# Nanobody variants against RPABC2

The target is RPABC2, a subunit of DNA-directed RNA polymerases I, II and III.

Target sequence: GEDDDDGGNDVDFGDCNDDEKDLFQVLTPLKEQQPNKERITTPFLTKYERARVLGTRALQISMCAPVMVQLEGQTDPLLIAFKELKAGKIPMIVRRHLPDGTFEDWGIDELIVTE

Starting nanobody, the first baseline: QVQLVETGGGLVQPGGSLRLSCTASGFTLSDYITNWVRQAPGKGLEWLSGISGIGGIIYYADSVKGRFTISRDNAKNTLYLQMNSLQPDDTAVYFCARESDYISDSPFGYWGQGTQVTVSS

Computed backbone of the complex, before any changes:
């Protein structure tokens, strides 16, 4: 029925539950599989990588992850993620897989963001 | 459809120079990151240089900095690599590559067929 009391819309950050401690683990490479120390791919953040980083970060923010920039009245998780990216504050690693089955890890702060 | 076609490879003596060209079709070079990458015989890929779409920001691998120069002519939709002071270790197939804008685990989504550069005395 229409009287569904959704208990208020839970999309605001006041309802966020910060039980998810995996944000810190997402930033940490796996210890038992080592990324290549000599990186051979482009230092630029690509359009696809940018879209993935922003989407993932926006989801994290919507689930009450700590925000790394001043909000200035913004509540849209995607816009917040974009502000973080421009400030170089997104605490994420981009993993690039190579054809030989190896991979490279690049911190967002190591990549050149041109958009 | 996106296409990249490399030209300008050939045989050159050590210390020589060569200019590679990459003509793009199906997209505008100034909208995408484009790169030069090479593969020496029996070795993996090695990124050499790239230029951003907007802003024209250029970056080089340490192995070629000072010897190679990337440039772009937007009117001809063509990417260039000027290679100076070539040595036998620069012998490779040279590719231009455009960044991925689709779902991909690789930062390079589109490649040309490559052009052979051979440096020998």
């Amino acid at each position: 029925g229409e009287d569904d009391d959704d208990g208020g819309n839970d999309v605001d950050f006041g309802d966020c539950n910060d039980d998810e401690k995996d944000l810190f683990q997402v930033l940490t490479p796996l210890k038992e599989q080592q990324p290549n120390k000599e990186r051979i791919t482009t230092p630029f953040l690509t359009k696809y990588e940018r879209a993935r980083v922003l989407g993932t970060r926006a989801l994290q923010i919507s689930m009450c992850a700590p925000v790394m920039v001043q909000l200035e009245g913004q509540t849209d998780p995607l816009l917040i993620a974009f502000k973080e990216l421009k400030a170089g504050k997104i605490p994420m690693i981009v993993r690039r897989h190579l054809p030989d089955g190896t991979f490279e890890d690049w911190g967002i702060d190591e990549l050149i963001v041109t958009e | 459809q996106v296409q990249l076609v490399e030209t300008g490879g050939g045989l050159v003596q050590p210390g020589g120079s060569l200019r590679l060209s990459c003509t793009a079709s199906g997209f505008t070079l100034s909208d995408y990151i484009t790169n030069w990458v090479r593969q020496a015989p029996g070795k993996g890929l090695e990124w050499l240089s790239g230029i951003s779409g907007i802003g024209g920001i250029i970056y080089y691998a340490d192995s070629v900095k000072g010897r190679f120069t990337i440039s772009r002519d937007n009117a001809k939709n063509t990417l260039y690599l000027q290679m100076n002071s070539l040595q036998p270790d620069d012998t490779a197939v040279y590719f231009c590559a455009r960044e991925s804008d689709y779902i991909s685990d690789s930062p390079f989504g589109y490649w040309g067929q490559g052009t052979q550069v051979t440096v020998s005395s």

Every structure and outcome described here comes from computation, not from experiment.

## 1. E99->Q

In the binder's CDR3, E99 lies against target T46 and K47 and hydrogen-bonds to the K47 backbone. What happens when it becomes glutamine?

Prediction: The modelled interaction gets much weaker, and no reliable binding pose emerges. Glutamine is similar in size but neutral, which suggests that the charged carboxylate matters beside target K47.

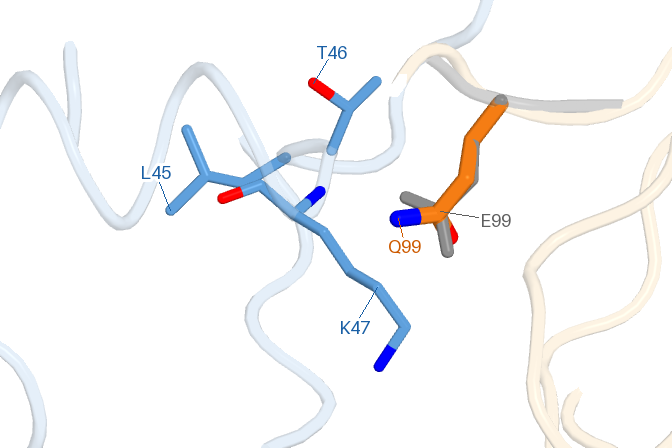
E99->Q overlaid on the baseline pose, with the old side chain gray, the new one orange, and target L45, T46 and K47 blue. Each close-up shows one of several predicted models, with close polar atoms joined by dashes; the text goes by what most predictions agree on, which may be fewer bonds.

## 2. D101->F

Binder D101, also in CDR3, touches target K47. How does phenylalanine fare in its place?

Prediction: This variant is far inferior by the score and cannot be placed confidently on the target. A bulky, neutral ring probably forfeits the attraction between aspartate and lysine.

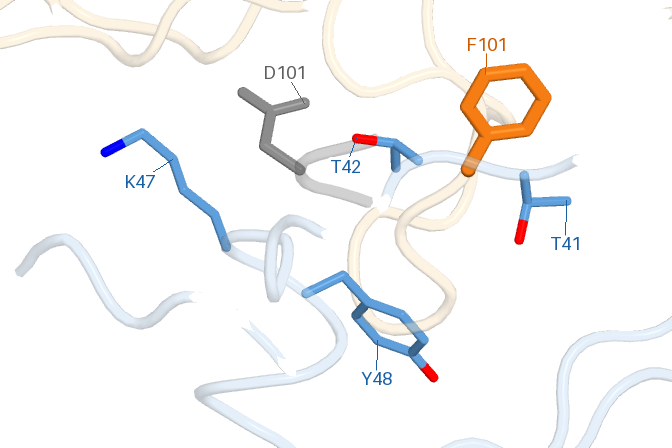
D101->F overlaid on the baseline pose, with target T41, T42, K47 and Y48.

## 3. S100->Y

S100 in CDR3 only grazes target T46, K47 and Y48. What does a much larger tyrosine do here?

Prediction: The modelled interaction gets weaker. The pose is uncertain, but one plausible reading is that this part of the loop has little room for a large side chain.

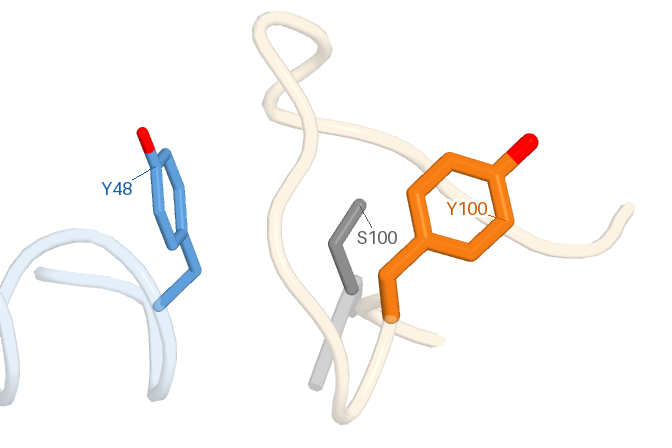
S100->Y beside target Y48.

## 4. P107->G

The ring of P107, in CDR3, rests on target T41, T42 and R96. What follows from a mutation to glycine?

Prediction: By the score, glycine is inferior, and its complex has no dependable geometry. Removing the ring takes away contact surface and frees the backbone, and either could explain the loss.

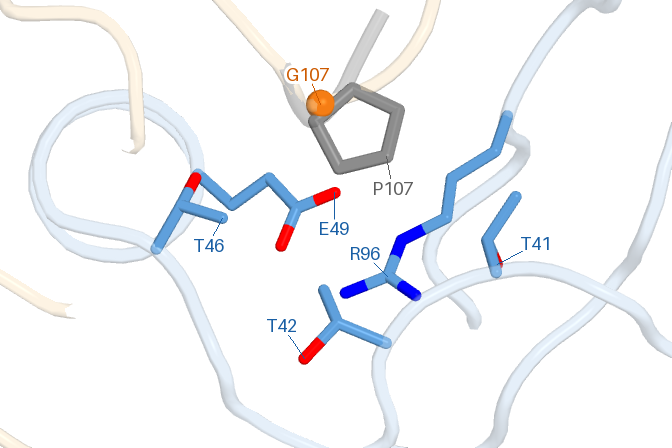
P107->G overlaid on the baseline pose, with target T41, T42, T46, E49 and R96.

## 5. E99->M

Binder E99 contacts target T46 and K47, with a hydrogen bond to the latter's backbone. How does methionine compare?

Prediction: A much weaker modelled interaction results, with no trustworthy pose. Methionine and glutamine both keep a long side chain while removing the carboxylate, so reach alone seems insufficient.

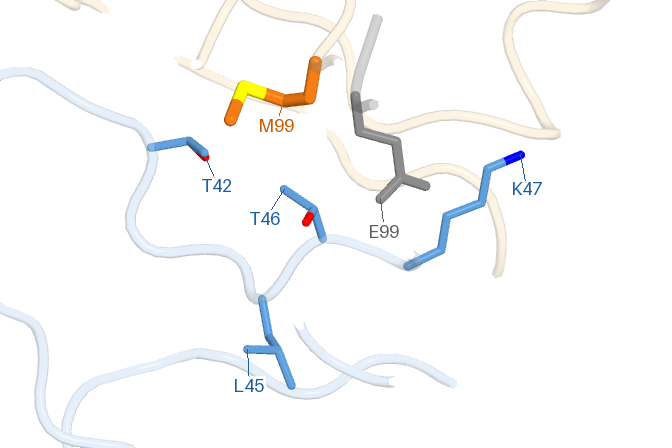
E99->M with target T42, L45, T46 and K47.

## 6. D105->L

D105 of CDR3 sits against target H97, and their backbones share a hydrogen bond. What is the effect of leucine?

Prediction: The variant is inferior by the score, and its placement is unclear. Leucine could in principle make the same backbone bond, so the aspartate side chain may help by shaping the loop or by offering the histidine a polar partner.

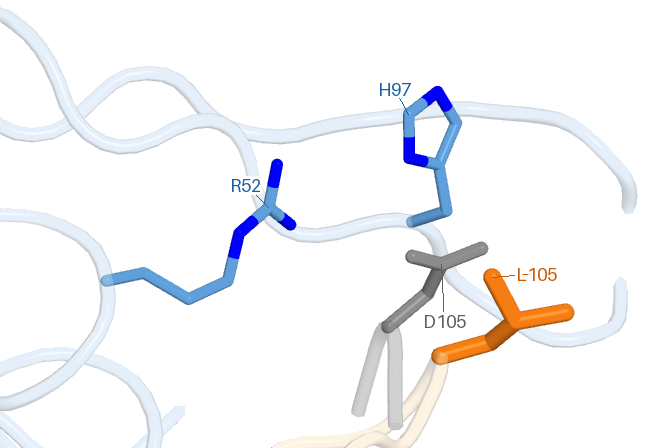
D105->L overlaid on the baseline pose, with target R52 and H97.

## 7. P107->S

Serine puts a small polar group where binder P107 meets target T41, T42 and R96. How does the interface respond?

Prediction: The modelled interaction weakens, leaving the new contacts unresolved. Together with glycine, this points to a role for proline's rigid ring that a hydroxyl does not fill.

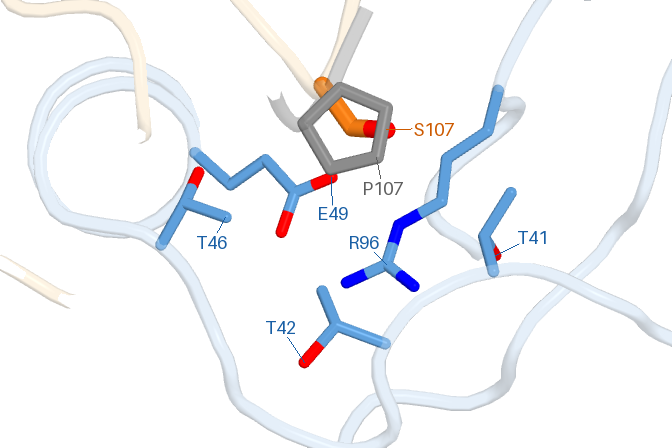
P107->S with target T41, T42, T46, E49 and R96.

## 8. Y59->I

In CDR2, Y59 leans on the hydrophobic target residues F44 and I112. What comes of exchanging its ring for isoleucine?

Prediction: The variant is about level by the score, so the baseline stays. I59 reaches the same target residues, suggesting that this patch accepts nonpolar surface without requiring an aromatic ring.

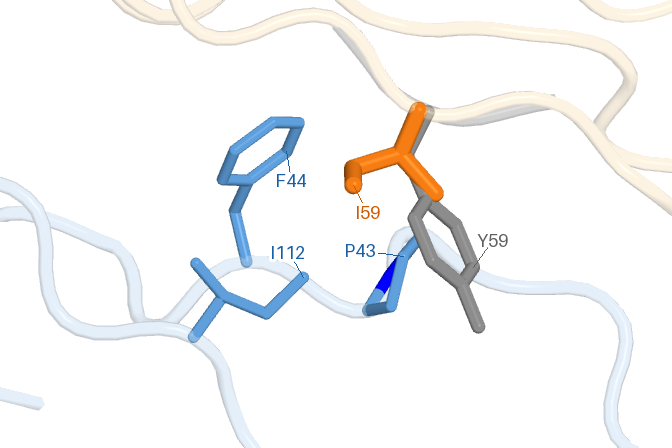
Y59->I with target P43, F44 and I112.

## 9. I103->P

I103 in CDR3 lies against target Y48. What happens with proline at this position?

Prediction: The modelled interaction gets much stronger, and this variant becomes the baseline. P103 still contacts target Y48, so a change of partner does not explain the gain. Proline may hold the loop in a suitable shape, and its ring often sits well against an aromatic face.

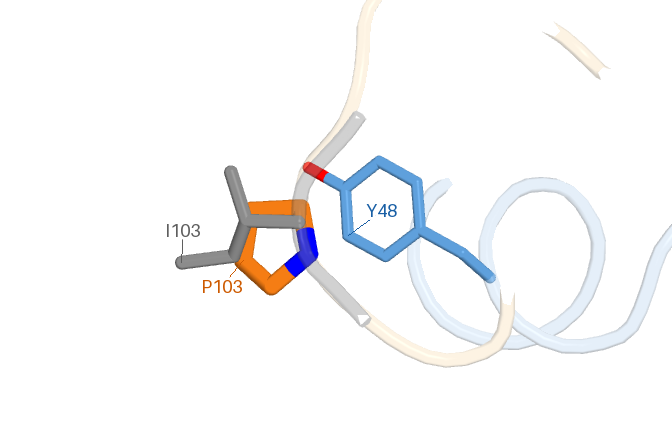
I103->P beside target Y48.

## 10. N35->T

On the baseline that now carries P103, N35 of CDR1 hydrogen-bonds to target T42. How does threonine, another polar residue, perform?

Prediction: It is inferior by the score. T35 keeps no consistent contact with the target, probably because it is too short. Elsewhere, the backbone hydrogen bond between binder W47 and target I40 disappears, while binder Y59 gains a contact with target P43.

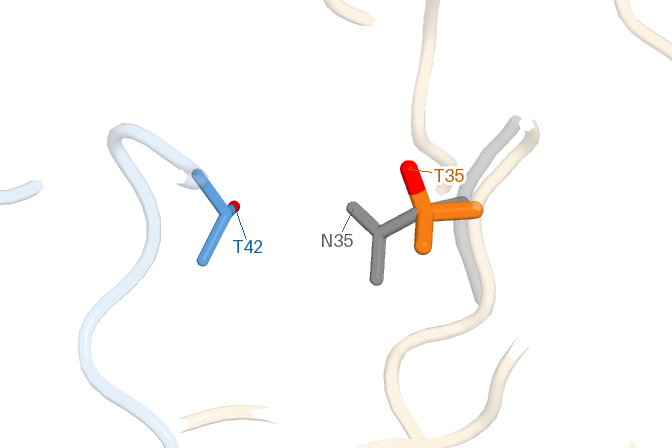
N35->T beside target T42.

## 11. S52->T

In the current baseline, S52 of CDR2 touches target F44 and T114. What does the extra methyl group of threonine do?

Prediction: The modelled interaction becomes much weaker. T52 touches the same residues, so the contacts offer no explanation. The site may be too tight for a branched side chain.

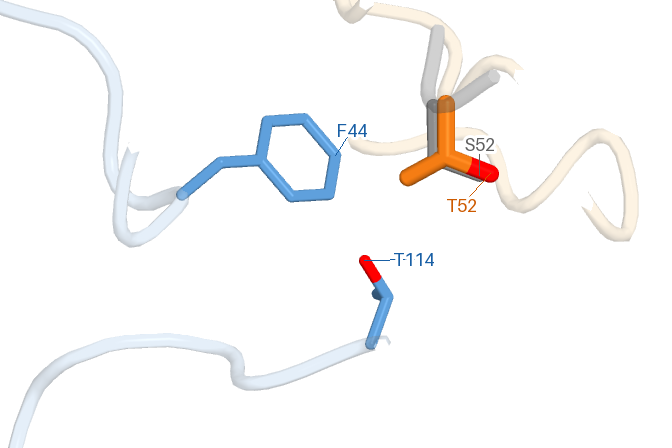
S52->T with target F44 and T114.

## 12. I54->V

I54 in CDR2 contacts target E115. What is the result of shortening it to valine?

Prediction: The score hardly moves, and the baseline keeps I54. V54 has no persistent target contact, which implies that the touch between a hydrocarbon side chain and this glutamate contributes little.

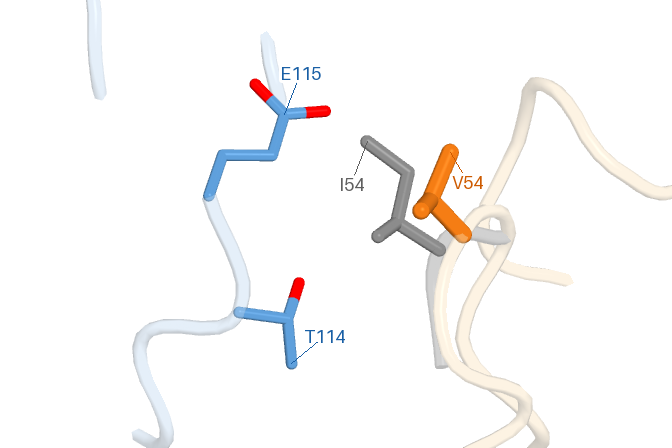
I54->V with target T114 and E115.

## 13. Y59->F

Binder Y59 rests against target F44 and I112. What if it loses only its hydroxyl?

Prediction: The modelled interaction is essentially unchanged, and the mutation is not carried forward. F59 retains both partners and also meets target P43. The hydroxyl appears dispensable, in line with the isoleucine variant.

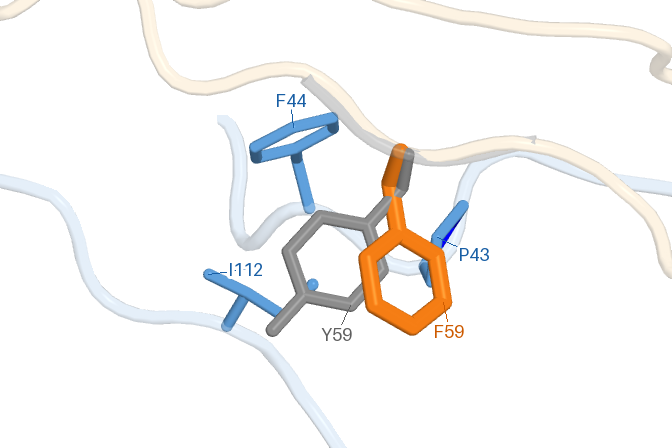
Y59->F with target P43, F44 and I112.

## 14. Y102->V

Y102 in CDR3 makes only a glancing contact with target Y48. How does the smaller valine compare?

Prediction: Neither is clearly superior by the score, so Y102 remains. V102 is also at the fringe of target Y48, and the large ring seems to add little to the interface.

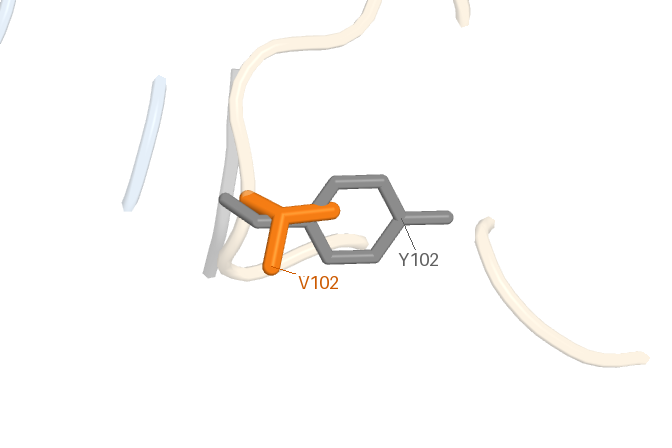
Y102->V, with no target residue near enough to be drawn.

## 15. Y102->N

The same binder tyrosine, which just brushes target Y48, now becomes asparagine. What is the outcome?

Prediction: The modelled interaction gets weaker. N102 remains marginal to target Y48, but binder S100 loses its backbone hydrogen bond with that residue, and binder D101 loses contact with target K47. Since valine is tolerated, asparagine may alter the loop's shape and displace its neighbors.

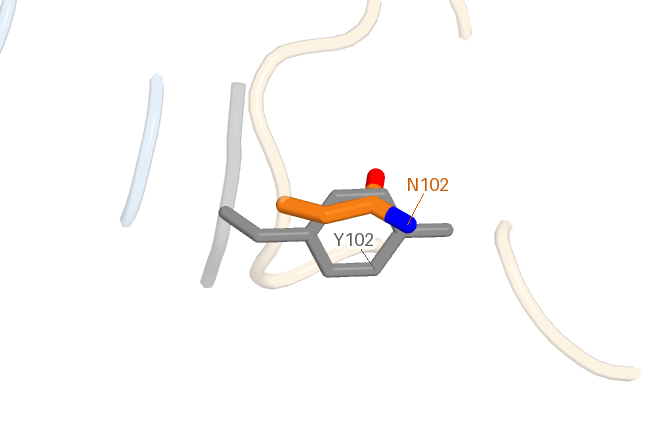
Y102->N, with no target residue within drawing range.

## 16. F108->Y

F108 in CDR3 sits against target T41 and T42. What does adding a hydroxyl to its ring do?

Prediction: The variant is superior by the score and becomes the baseline, carrying both P103 and Y108. The tyrosine no longer lies against target T41, but it stays on T42 and hydrogen-bonds to that residue's backbone. This new bond is the likely source of the gain.

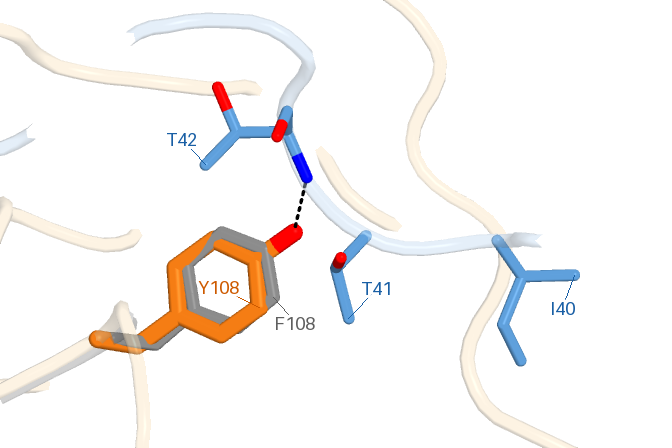
F108->Y with target I40, T41 and T42.

## 17. Y59->M

Binder Y59 still contacts target F44 and I112 in this baseline. How does a flexible methionine fare there?

Prediction: The modelled interaction holds about steady, and the baseline is retained. M59 keeps both contacts, and binder I57 gains one with target F44. Isoleucine, phenylalanine and methionine all match tyrosine, so exact shape seems unimportant among these hydrophobic side chains.

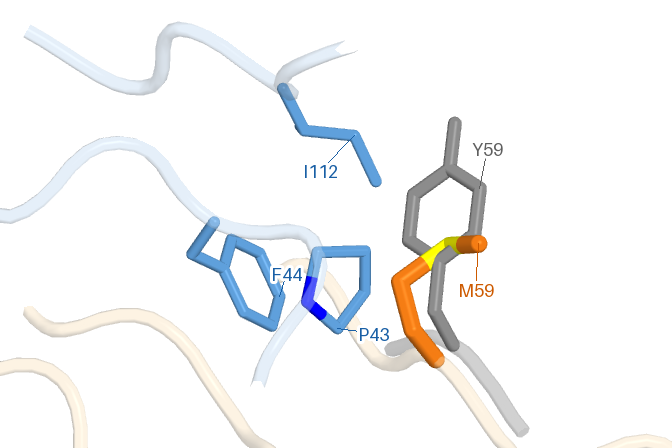
Y59->M with target P43, F44 and I112.

## 18. S100->I

In the present baseline, binder S100 and target Y48 are joined by a hydrogen bond between their backbones. What happens with isoleucine?

Prediction: By the score, this variant is far inferior. The bond is gone, and I100 only skims target T46, K47 and Y48. As with tyrosine at this position, added bulk probably keeps the loop from settling close to the target.

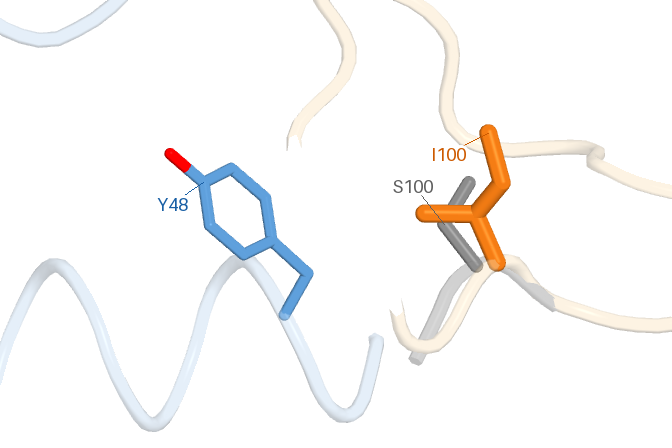
S100->I beside target Y48.

## The resulting design

The best design overall is I103->P + F108->Y. It is far superior to the starting nanobody by the score, and its interface is predicted with confidence.

Final sequence: QVQLVETGGGLVQPGGSLRLSCTASGFTLSDYITNWVRQAPGKGLEWLSGISGIGGIIYYADSVKGRFTISRDNAKNTLYLQMNSLQPDDTAVYFCARESDYPSDSPYGYWGQGTQVTVSS

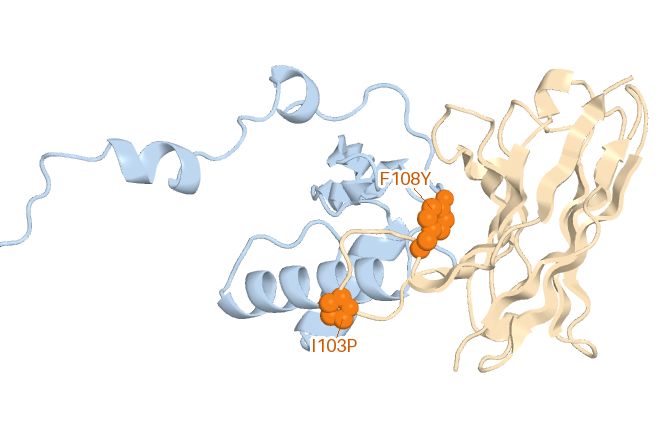
The whole final complex, with the target pale blue, the binder pale orange, and the side chains from I103->P + F108->Y as orange spheres.

## What this target wants from a binder

The predictions favor a CDR3 fitted closely to the target stretch from T41 to Y48. Near target K47, they prefer acidic side chains at binder positions 99 and 101. Between these, a small S100 appears to let the backbone bond to target Y48.

Proline is favored at binder 103, against target Y48, and at 107, against target T41, T42 and R96. Binder D105 is preferred over leucine beside target H97. Target T42 forms hydrogen bonds with binder N35 and Y108, so both positions seem to need a polar group with sufficient reach. Framework W47 also lines target I40 to P43, although no variant tests it.

In CDR2, the predictions favor a small serine at 52, while position 59 accepts several sizeable hydrophobic side chains against target F44 and I112. Valine is tolerated at binder 54 and, in CDR3, at 102.

On the binder, the predictions argue against removing the acids at 99, 101 or 105, adding bulk at 52 or 100, replacing P107 with a small flexible residue, shortening N35 to threonine, and placing asparagine at 102.